# Mutating a minibinder against bis(5'-nucleosyl)-tetraphosphatase

The target is bacterial bis(5'-nucleosyl)-tetraphosphatase [asymmetrical].

Target sequence: MKIFNLSFEKSVGAVVFRESENGEREFLLLHYPSGHWDFPKGHVEKGETEEETLRREVEEETGIRELQIMAGFKDSMRYSYEAKGEEKEKRIANRAGLHVFKRVVYYVAETKELDIQVSFEHIGFEWLNFEKAINRVTFADGKRIMRKAGEFLDKTP

Starting binder: QKEELKEELKEAKEWYEEFKKVFEESDDSFEEIAKKLNEKGNKNPLKQYKLLKQYIEELKKELKQ

Here is the predicted structure of the unmutated complex.
């Protein structure tokens, strides 16, 4: 039996923040229909750089077009699994690999835009201060990324 | 194309090295390590490790042709 049943997948996301009038930072979290809270992120398409993916996905999910991507922050996580249930069936139908090796690269980005237009794939959003954002983000890896982002921003004038 | 295969080989090797550190730098057997990871909810890590190794060897063969 051949082992061509692998998929290497890459996504790019961002810890998006803004400054309130009081000079405090607020971080953007999106609310998904499944009930989880996460950063804007999406798959890298063929021929895209990480920055191109990031700007496209953030705009598609939030309507934000003006992003200042912060130099000096880039963090990644990797995870792997075997697709099961409905995901397995969808991957078989699309001729995608069932052994998934996924990498997500995160940036930190500032926006000055006030209005958010969440995509159809989300049921809401919230701007949260640092402590509330860490508590709100659903997954442990998201909490880790928030902590690293906070440390980075505290060191950046 | 060969450039796409080279990029995929690089990615597969990076993944393999992460697994290799877990499995080969421990005094425990591969089975013991996989058992501990399964108890922590990481399903089938030994299978993923072996799959990566085999895939890397196939990519190397394809590149030599």
């Amino acid at each position: 039996m051949k082992i061509f049943n692998l998929s290497f997948e890459k996504s790019v996301g961002a810890v998006v923040f803004r400054e309130s009038e009081n000079g405090e930072r607020e971080f953007l979290l999106l609310h998904y229909p499944s009930g989880h809270w996460d950063f804007p992120k999406g798959h890298v398409e063929k021929g895209e750089t990480e920055e191109e993916t990031l700007r496209r996905e953030v705009e598609e999910e939030t309507g934000i077009r003006e992003l200042q991507i912060m130099a000096g922050f880039k963090d990644s996580m990797r995870y792997s699994y075997e697709a099961k249930g409905e995901e397995k069936e969808k991957r078989i139908a699309n001729r995608a690999g069932l052994h998934v090796f996924k990498r997500v690269v995160y940036y930190v980005a500032e926006t000055k835009e006030l209005d958010i237009q969440v995509s159809f794939e989300h049921i809401g959003f919230e701007w949260l201060n640092f402590e509330k954002a860490i508590n709100r983000v659903t997954f442990a890896d998201g909490k880790r990324i928030m902590r690293k982002a906070g440390e980075f921003l505290d060191k950046t004038p | 194309q060969k450039e796409e295969l080279k990029e995929e080989l690089k990615e597969a090797k990076e993944w393999y090295e992460e697994f290799k550190k877990v499995f080969e730098e421990s005094d425990d057997s591969f089975e013991e390590i996989a058992k501990k990871l399964n108890e922590k909810g990481n399903k089938n890590p030994l299978k993923q490790y072996k799959l990566l190794k085999q895939y890397i060897e196939e990519l190397k063969k394809e590149l030599k042709q």

All structures and outcomes here are computed predictions, plausible but untested by experiment.

## Design 1: K40R, Q48D, Q54A

In the starting binder, Q48 on helix 3 rests against target F101, while K40 (helix 2) and Q54 (helix 3) make no lasting contact. Together, the mutations are predicted to strengthen binding greatly, and this becomes the running best.

The binder shifts. R40 forms a salt bridge with target D38 and lies against M77, Y79 and F139, though near the positive K41. D48 keeps the F101 contact and hydrogen bonds to target S80 and H99, and A54 meets target F4. Binder N38 gains target Y79 and S80, while binder K47 loses its salt bridge to E82. The new polar pairings probably help, but no single mutation can take the credit.

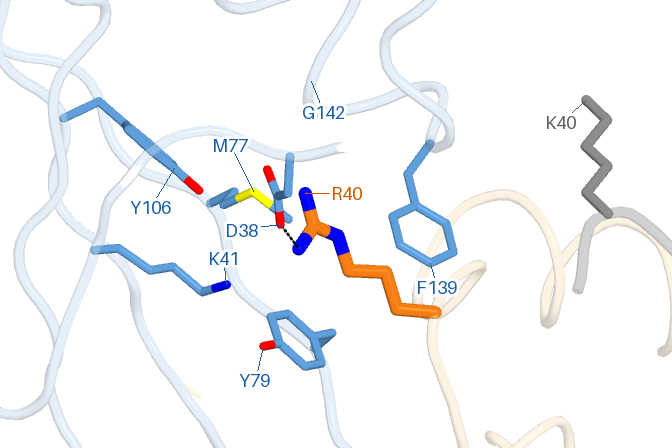
K40R, with the old binder laid onto the new pose, showing the old side chain in gray, the new in orange and target residues including D38, M77, Y79 and F139 in blue. These views use one predicted model apiece and draw its polar contacts as dashes; the text goes by what most predictions agree on, which may be fewer bonds.

## Design 2: Y55P

Binder Y55, on helix 3, covers target F4, L6 and F8. Proline is predicted to weaken binding severely and is dropped. The model no longer places the binder reliably, likely because proline both removes the aromatic ring and disrupts the helix's backbone hydrogen bonding.

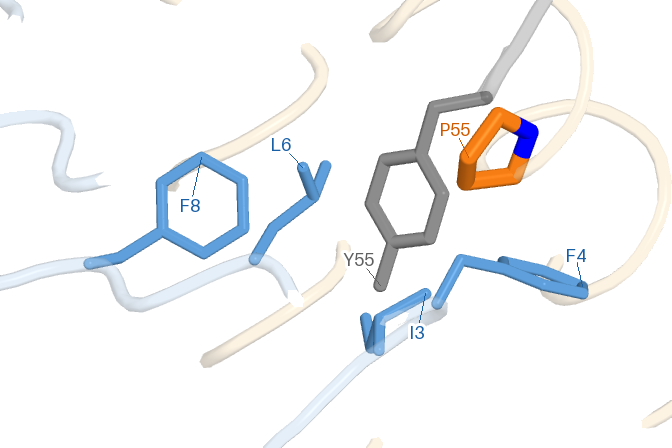
Y55P with target I3, F4, L6 and F8.

## Design 3: E62F

Near the end of helix 3, binder E62 touches target M1. Predicted binding stays about level, so the running best stands. F62 also touches M1, and binder N38 loses contact with target Y79. This edge of the interface seems to have little use for a ring.

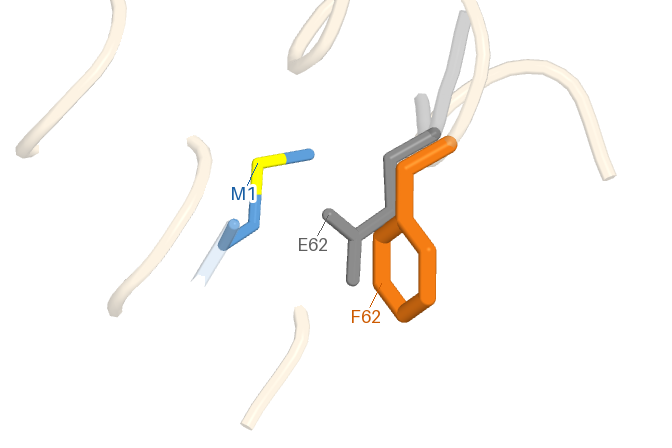
E62F beside target M1.

## Design 4: A12S

Binder A12, on helix 1, sits against target F8. Serine is predicted to weaken binding, and alanine stays. S12 only grazes F8, and binder N38 loses target Y79. A polar hydroxyl is probably a poorer neighbor for the phenyl ring than a plain methyl group.

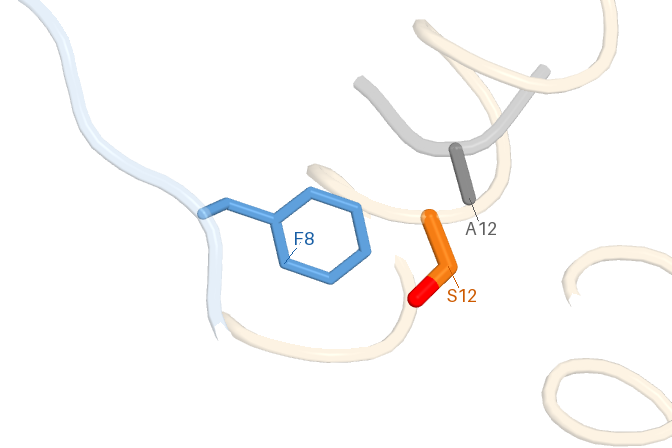
A12S beside target F8.

## Design 5: A12V, N38Q

A12 contacts target F8, while N38 on helix 2 touches target Y79 and hydrogen bonds to the side chain and backbone of S80. The pair is predicted to weaken binding sharply and is discarded.

V12 still reaches F8, but Q38 makes no stable contact. Binder E8 also loses F8, and R40 loses its salt bridge to target D38. Valine may crowd the ring, or glutamine may be too long for the S80 bonds; the effects cannot be separated.

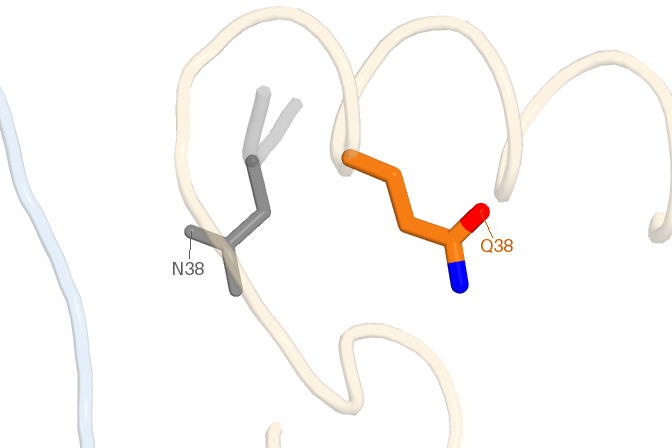
N38Q, with the old binder laid onto the new pose and no target residue close enough to draw.

## Design 6: N38V

Here N38, the partner of target Y79 and S80, changes alone. The prediction is weaker binding, so asparagine remains. Valine's side chain cannot hydrogen bond and finds no steady partner, and nearby R40 loses target D38 and M77. The cost may come as much from unsettling R40 as from losing the S80 bonds.

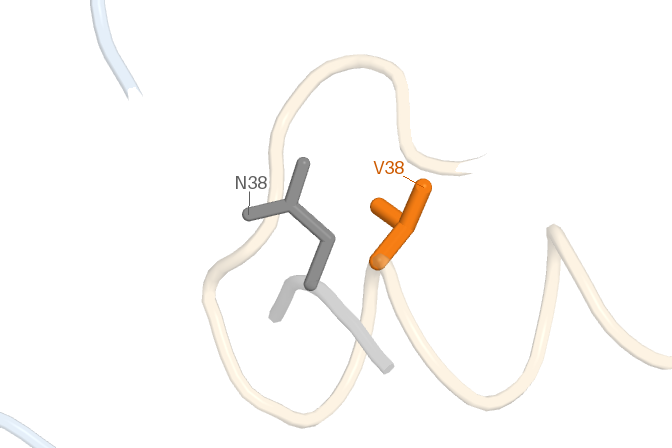
N38V, with the old binder overlaid on the new pose and no target residue in drawing range.

## Design 7: E18Y

In the running best, E18 on helix 1 only brushes target R78. Tyrosine is predicted to strengthen binding and is carried forward.

Y18 lies against R78, and neighboring binder F19 now reaches target F101. A broad ring plausibly serves the arginine better than a loosely placed carboxylate. Binder N38 loses its Y79 and S80 contacts, so those appear dispensable in this arrangement.

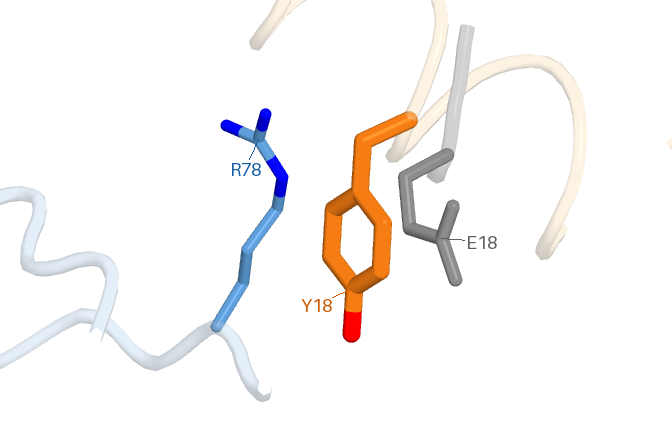
E18Y beside target R78.

## Design 8: Y18F, L52N

Y18 leans on target R78, and L52 on helix 3 contacts target F8 and F101. Binding is predicted to change little, and neither mutation is kept.

F18 holds on to R78, suggesting that the ring matters more than the hydroxyl. N52 hardly reaches F8 or F101, but binder L51 picks up F101, which may compensate.

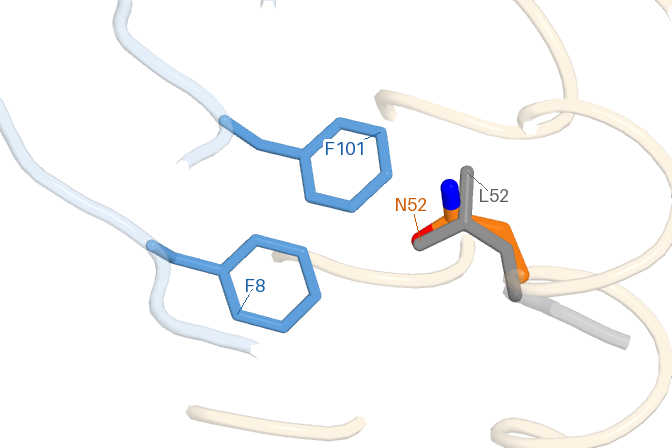
L52N with target F8 and F101.

## Design 9: E14D, W15L, Y55I

On helix 1, E14 forms a salt bridge with target R78, and W15 spans target F8, R78, Y79, F101, K102 and R103. Y55 covers target F4, L6 and F8. This combination is predicted to weaken binding drastically, leaving the running best in place.

No reliable bound arrangement emerges. Shrinking both large aromatics probably removes too much nonpolar surface, though the shorter acid could contribute.

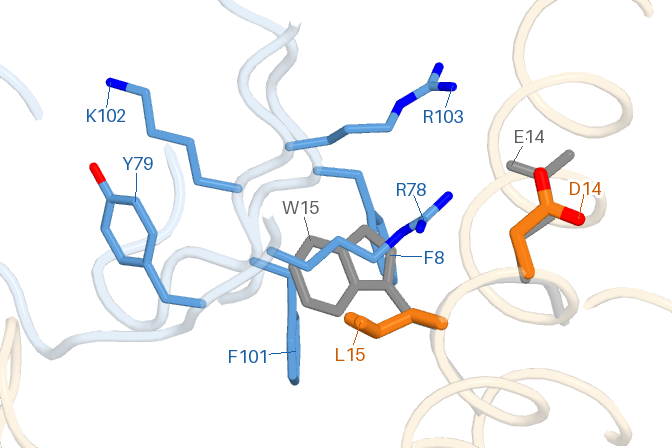
W15L and E14D with target F8, R78, Y79, F101, K102 and R103.

## Design 10: A12R, N42R, D48E

A12 touches target F8. N42, in the loop before helix 3, hydrogen bonds to target S80, including backbone to backbone. D48 bonds to target S80 and H99 and touches F101. These mutations are predicted to weaken binding and are set aside.

The binder moves, with R12 still on F8. R42 reaches target R78 and Y79 and forms a salt bridge with D141. E48 keeps the H99 bond and bonds to the backbone of target E82, but sits near that residue's negative charge. Binder E8 and E11 lose F8, and E39 loses target F139. The longer side chains may push the binder out of a better fit.

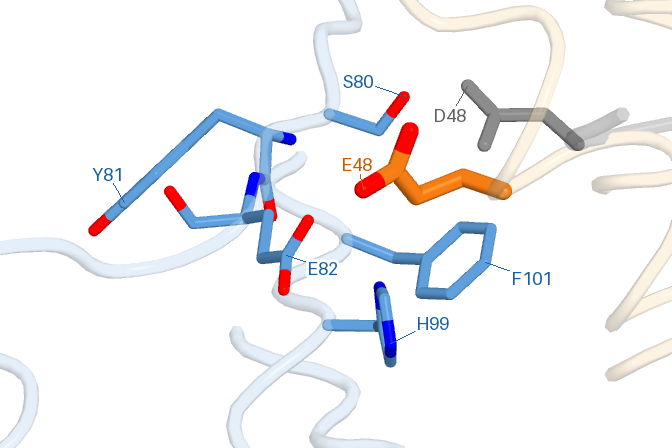
D48E with target S80, Y81, E82, H99 and F101.

## Design 11: W15Q, A54F

W15 lies across the target patch around F8, R78 and F101, and A54 touches target F4. A large loss of binding strength is predicted, so both original residues stay.

Q15 hydrogen bonds to R78 and still touches F101, but gives up target F8, Y79, K102 and R103. F54 remains on F4. Losing tryptophan's broad face is the likelier cause, although it is not tested alone.

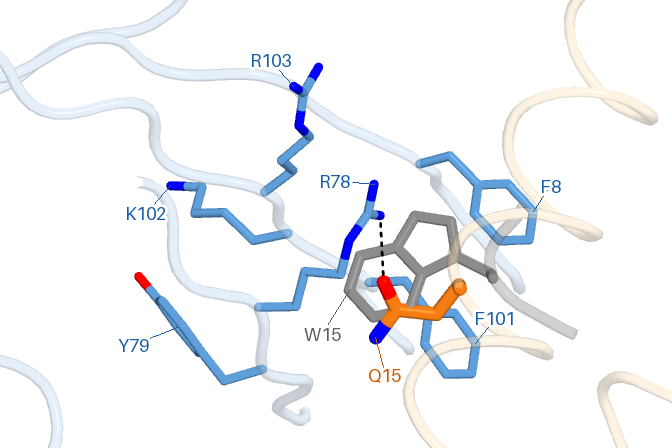
W15Q with target F8, R78, Y79, F101, K102 and R103.

## Design 12: A12K, E14Y, E39K

A12 meets target F8, and E14 pairs with target R78. E39, on helix 2, touches target F139 and bonds to the A140 backbone, close to the negative D141. The set is predicted to weaken binding greatly and is not adopted.

In a shifted pose, K39 forms a salt bridge with D141 but leaves F139 and A140. Y14 contacts target R78 and R103, and K12 scarcely reaches F8. Binder E11 gains a salt bridge to R103, while N42 loses its backbone bond to target S80. The new charge pairs apparently cannot repay the lost fit.

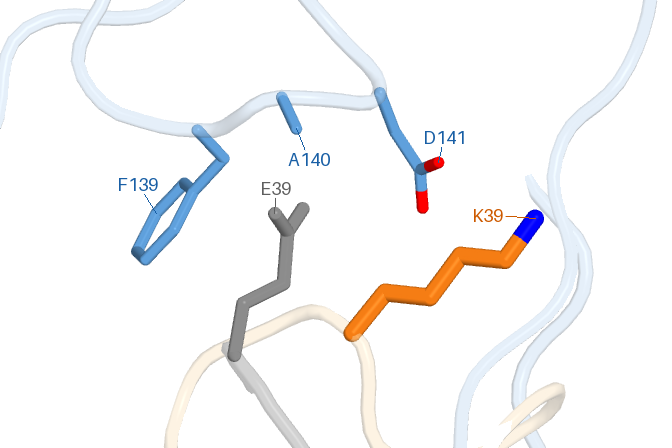
E39K with target F139, A140 and D141.

## Design 13: Y18F, R40K, L51R

Y18 rests on target R78, R40 pairs with target D38 amid M77, Y79 and F139, and L51 on helix 3 touches target F4 and L6. Predicted binding is essentially unchanged, as is the running best.

F18 stays on R78, K40 lies against target Y79 and Y81, and R51 against target L6 and H99. The D38 salt bridge and binder D48's bond to H99 both disappear, so neither seems essential in this combination.

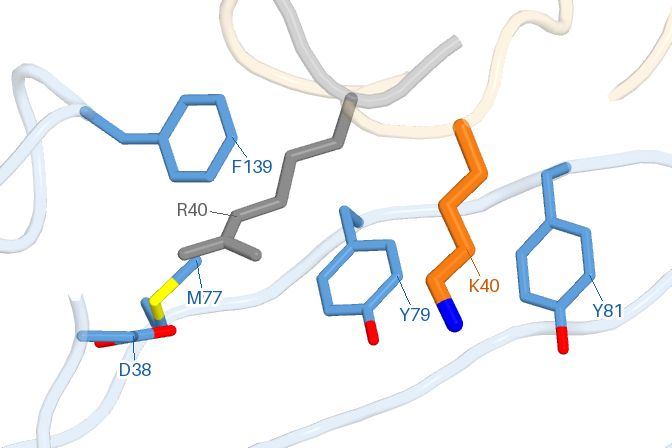
R40K with target D38, M77, Y79, Y81 and F139.

## Design 14: K43S, E58A

Binder K43, in the loop, sits near the like charge of target K84, and E58 on helix 3 touches target F4. The two mutations are predicted to strengthen binding, giving a new running best.

S43 settles against target S80, and A58 contacts target M1 and F4. Binder N42 gains target Y81 and a bond to the E82 backbone, and R40 reaches target D141. Binder E14's salt bridge to R78 and N42's bond to the S80 side chain are lost. Relieving repulsion and putting a methyl group beside nonpolar residues could each contribute.

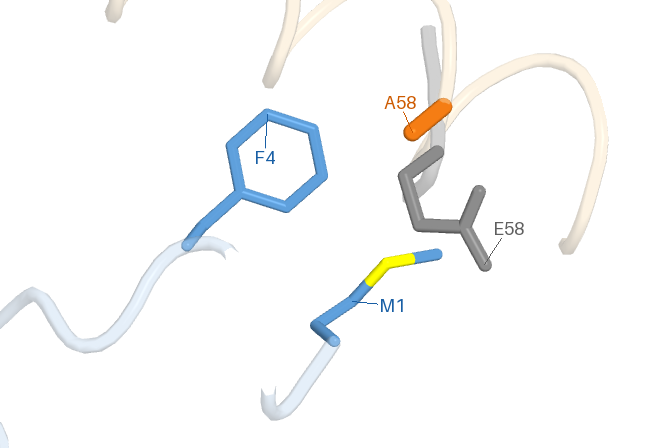
E58A with target M1 and F4.

## Design 15: K50Y

Binder K50, on helix 3, has no consistent target partner. Tyrosine leaves predicted binding about the same and is not retained. Y50 finds no partner either, which likely explains the indifference.

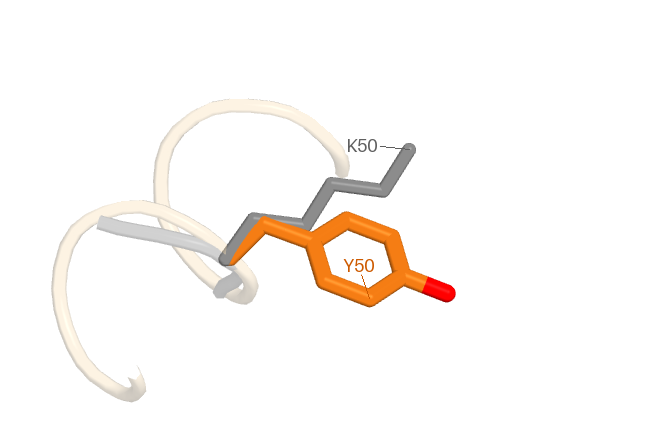
K50Y, with no target residue near enough to show.

## Design 16: E11K, L52F, Y55Q

E11 on helix 1 touches target F8, L52 touches F8 and F101, and Y55 covers target M1, F4, L6 and F8. Changing all three is predicted to weaken binding severely, and the running best holds.

K11 and F52 keep their predecessors' contacts, with F52 adding L6, but Q55 only skims M1 and F4. Binder E8 and A12 lose F8, and W15 loses target R103, although N42 gains contacts at target E82 and K84. Loss of the Y55 ring is the leading suspect, consistent with the earlier designs that replace it.

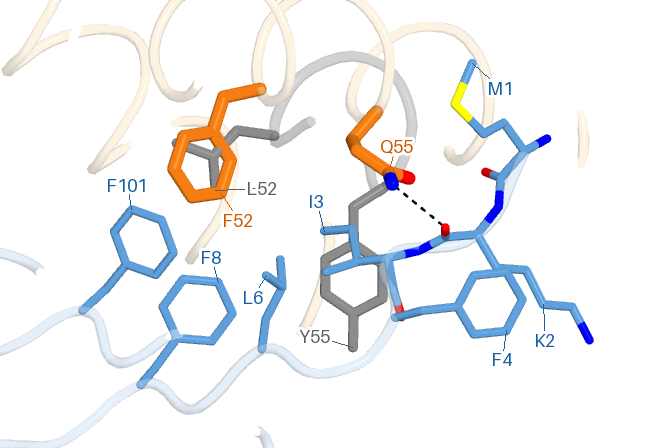
Y55Q and L52F with target residues including M1, F4, L6, F8 and F101.

## Design 17: K47F

In the running best, K47 on helix 3 makes no sustained contact with the target. The model predicts no real change in binding, so lysine stays. F47 does reach target H99, and the contacts do not explain why this brings no gain.

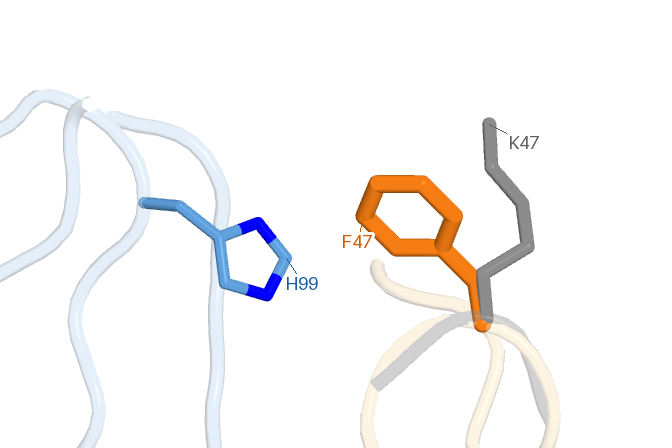
K47F beside target H99.

## Design 18: K60E

Binder K60, late in helix 3, does not steadily engage the target. Reversing its charge is predicted to leave binding much as it is, and the mutation is not kept. E60 also lacks a partner, so its charge probably matters little to the interface.

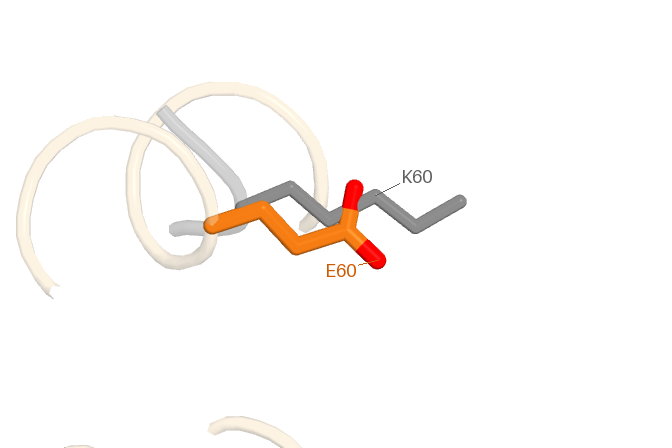
K60E, with no target residue close enough to appear.

## The overall best design

Design 14 is the overall best, carrying E18Y, K40R, K43S, Q48D, Q54A and E58A. It is predicted to bind far more strongly than the starting binder, through a confidently modelled interface.

Final sequence: QKEELKEELKEAKEWYEYFKKVFEESDDSFEEIAKKLNERGNSNPLKDYKLLKAYIEALKKELKQ

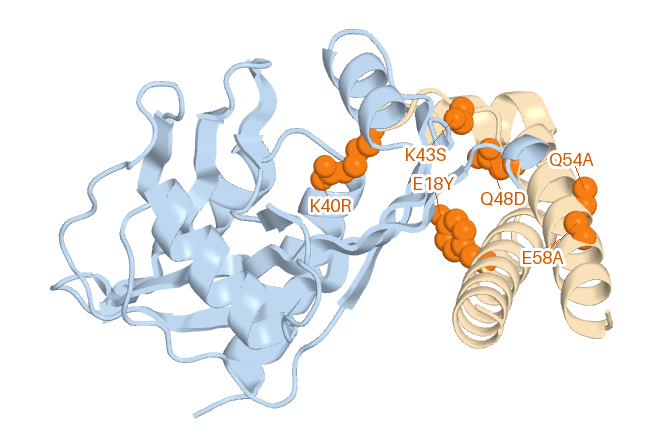
The whole final complex, with the target in pale blue, the binder in pale orange and side chains that differ from the start as orange spheres.

## What this target wants from a binder

The predictions favor large aromatics at binder positions 15 and 55: tryptophan across target F8, R78 and F101 to R103, and tyrosine over target M1, F4, L6 and F8. Around them, they favor alanine at 12 against target F8 and an aromatic ring at 18 against target R78. Alanines at 54 and 58 suit the surface around target F4, though each arrives with other mutations.

On the polar side, the favored combination has R40 near target D38 and D141, E39 at the target A140 backbone, N42 along target S80 to E82, and D48 bonding to target S80 and H99. A small neutral residue at 43 avoids placing a positive charge beside target K84. This evidence comes from grouped mutations, and lysine at 40 is tolerated in one of them.

The predictions argue against proline at 55, losing the ring at 15 or 55, polar or larger residues at 12, and valine or glutamine in place of N38. New salt bridges that come at the expense of existing packing also fare poorly. The substitutions tried at binder positions 47, 50, 60 and 62 make little predicted difference.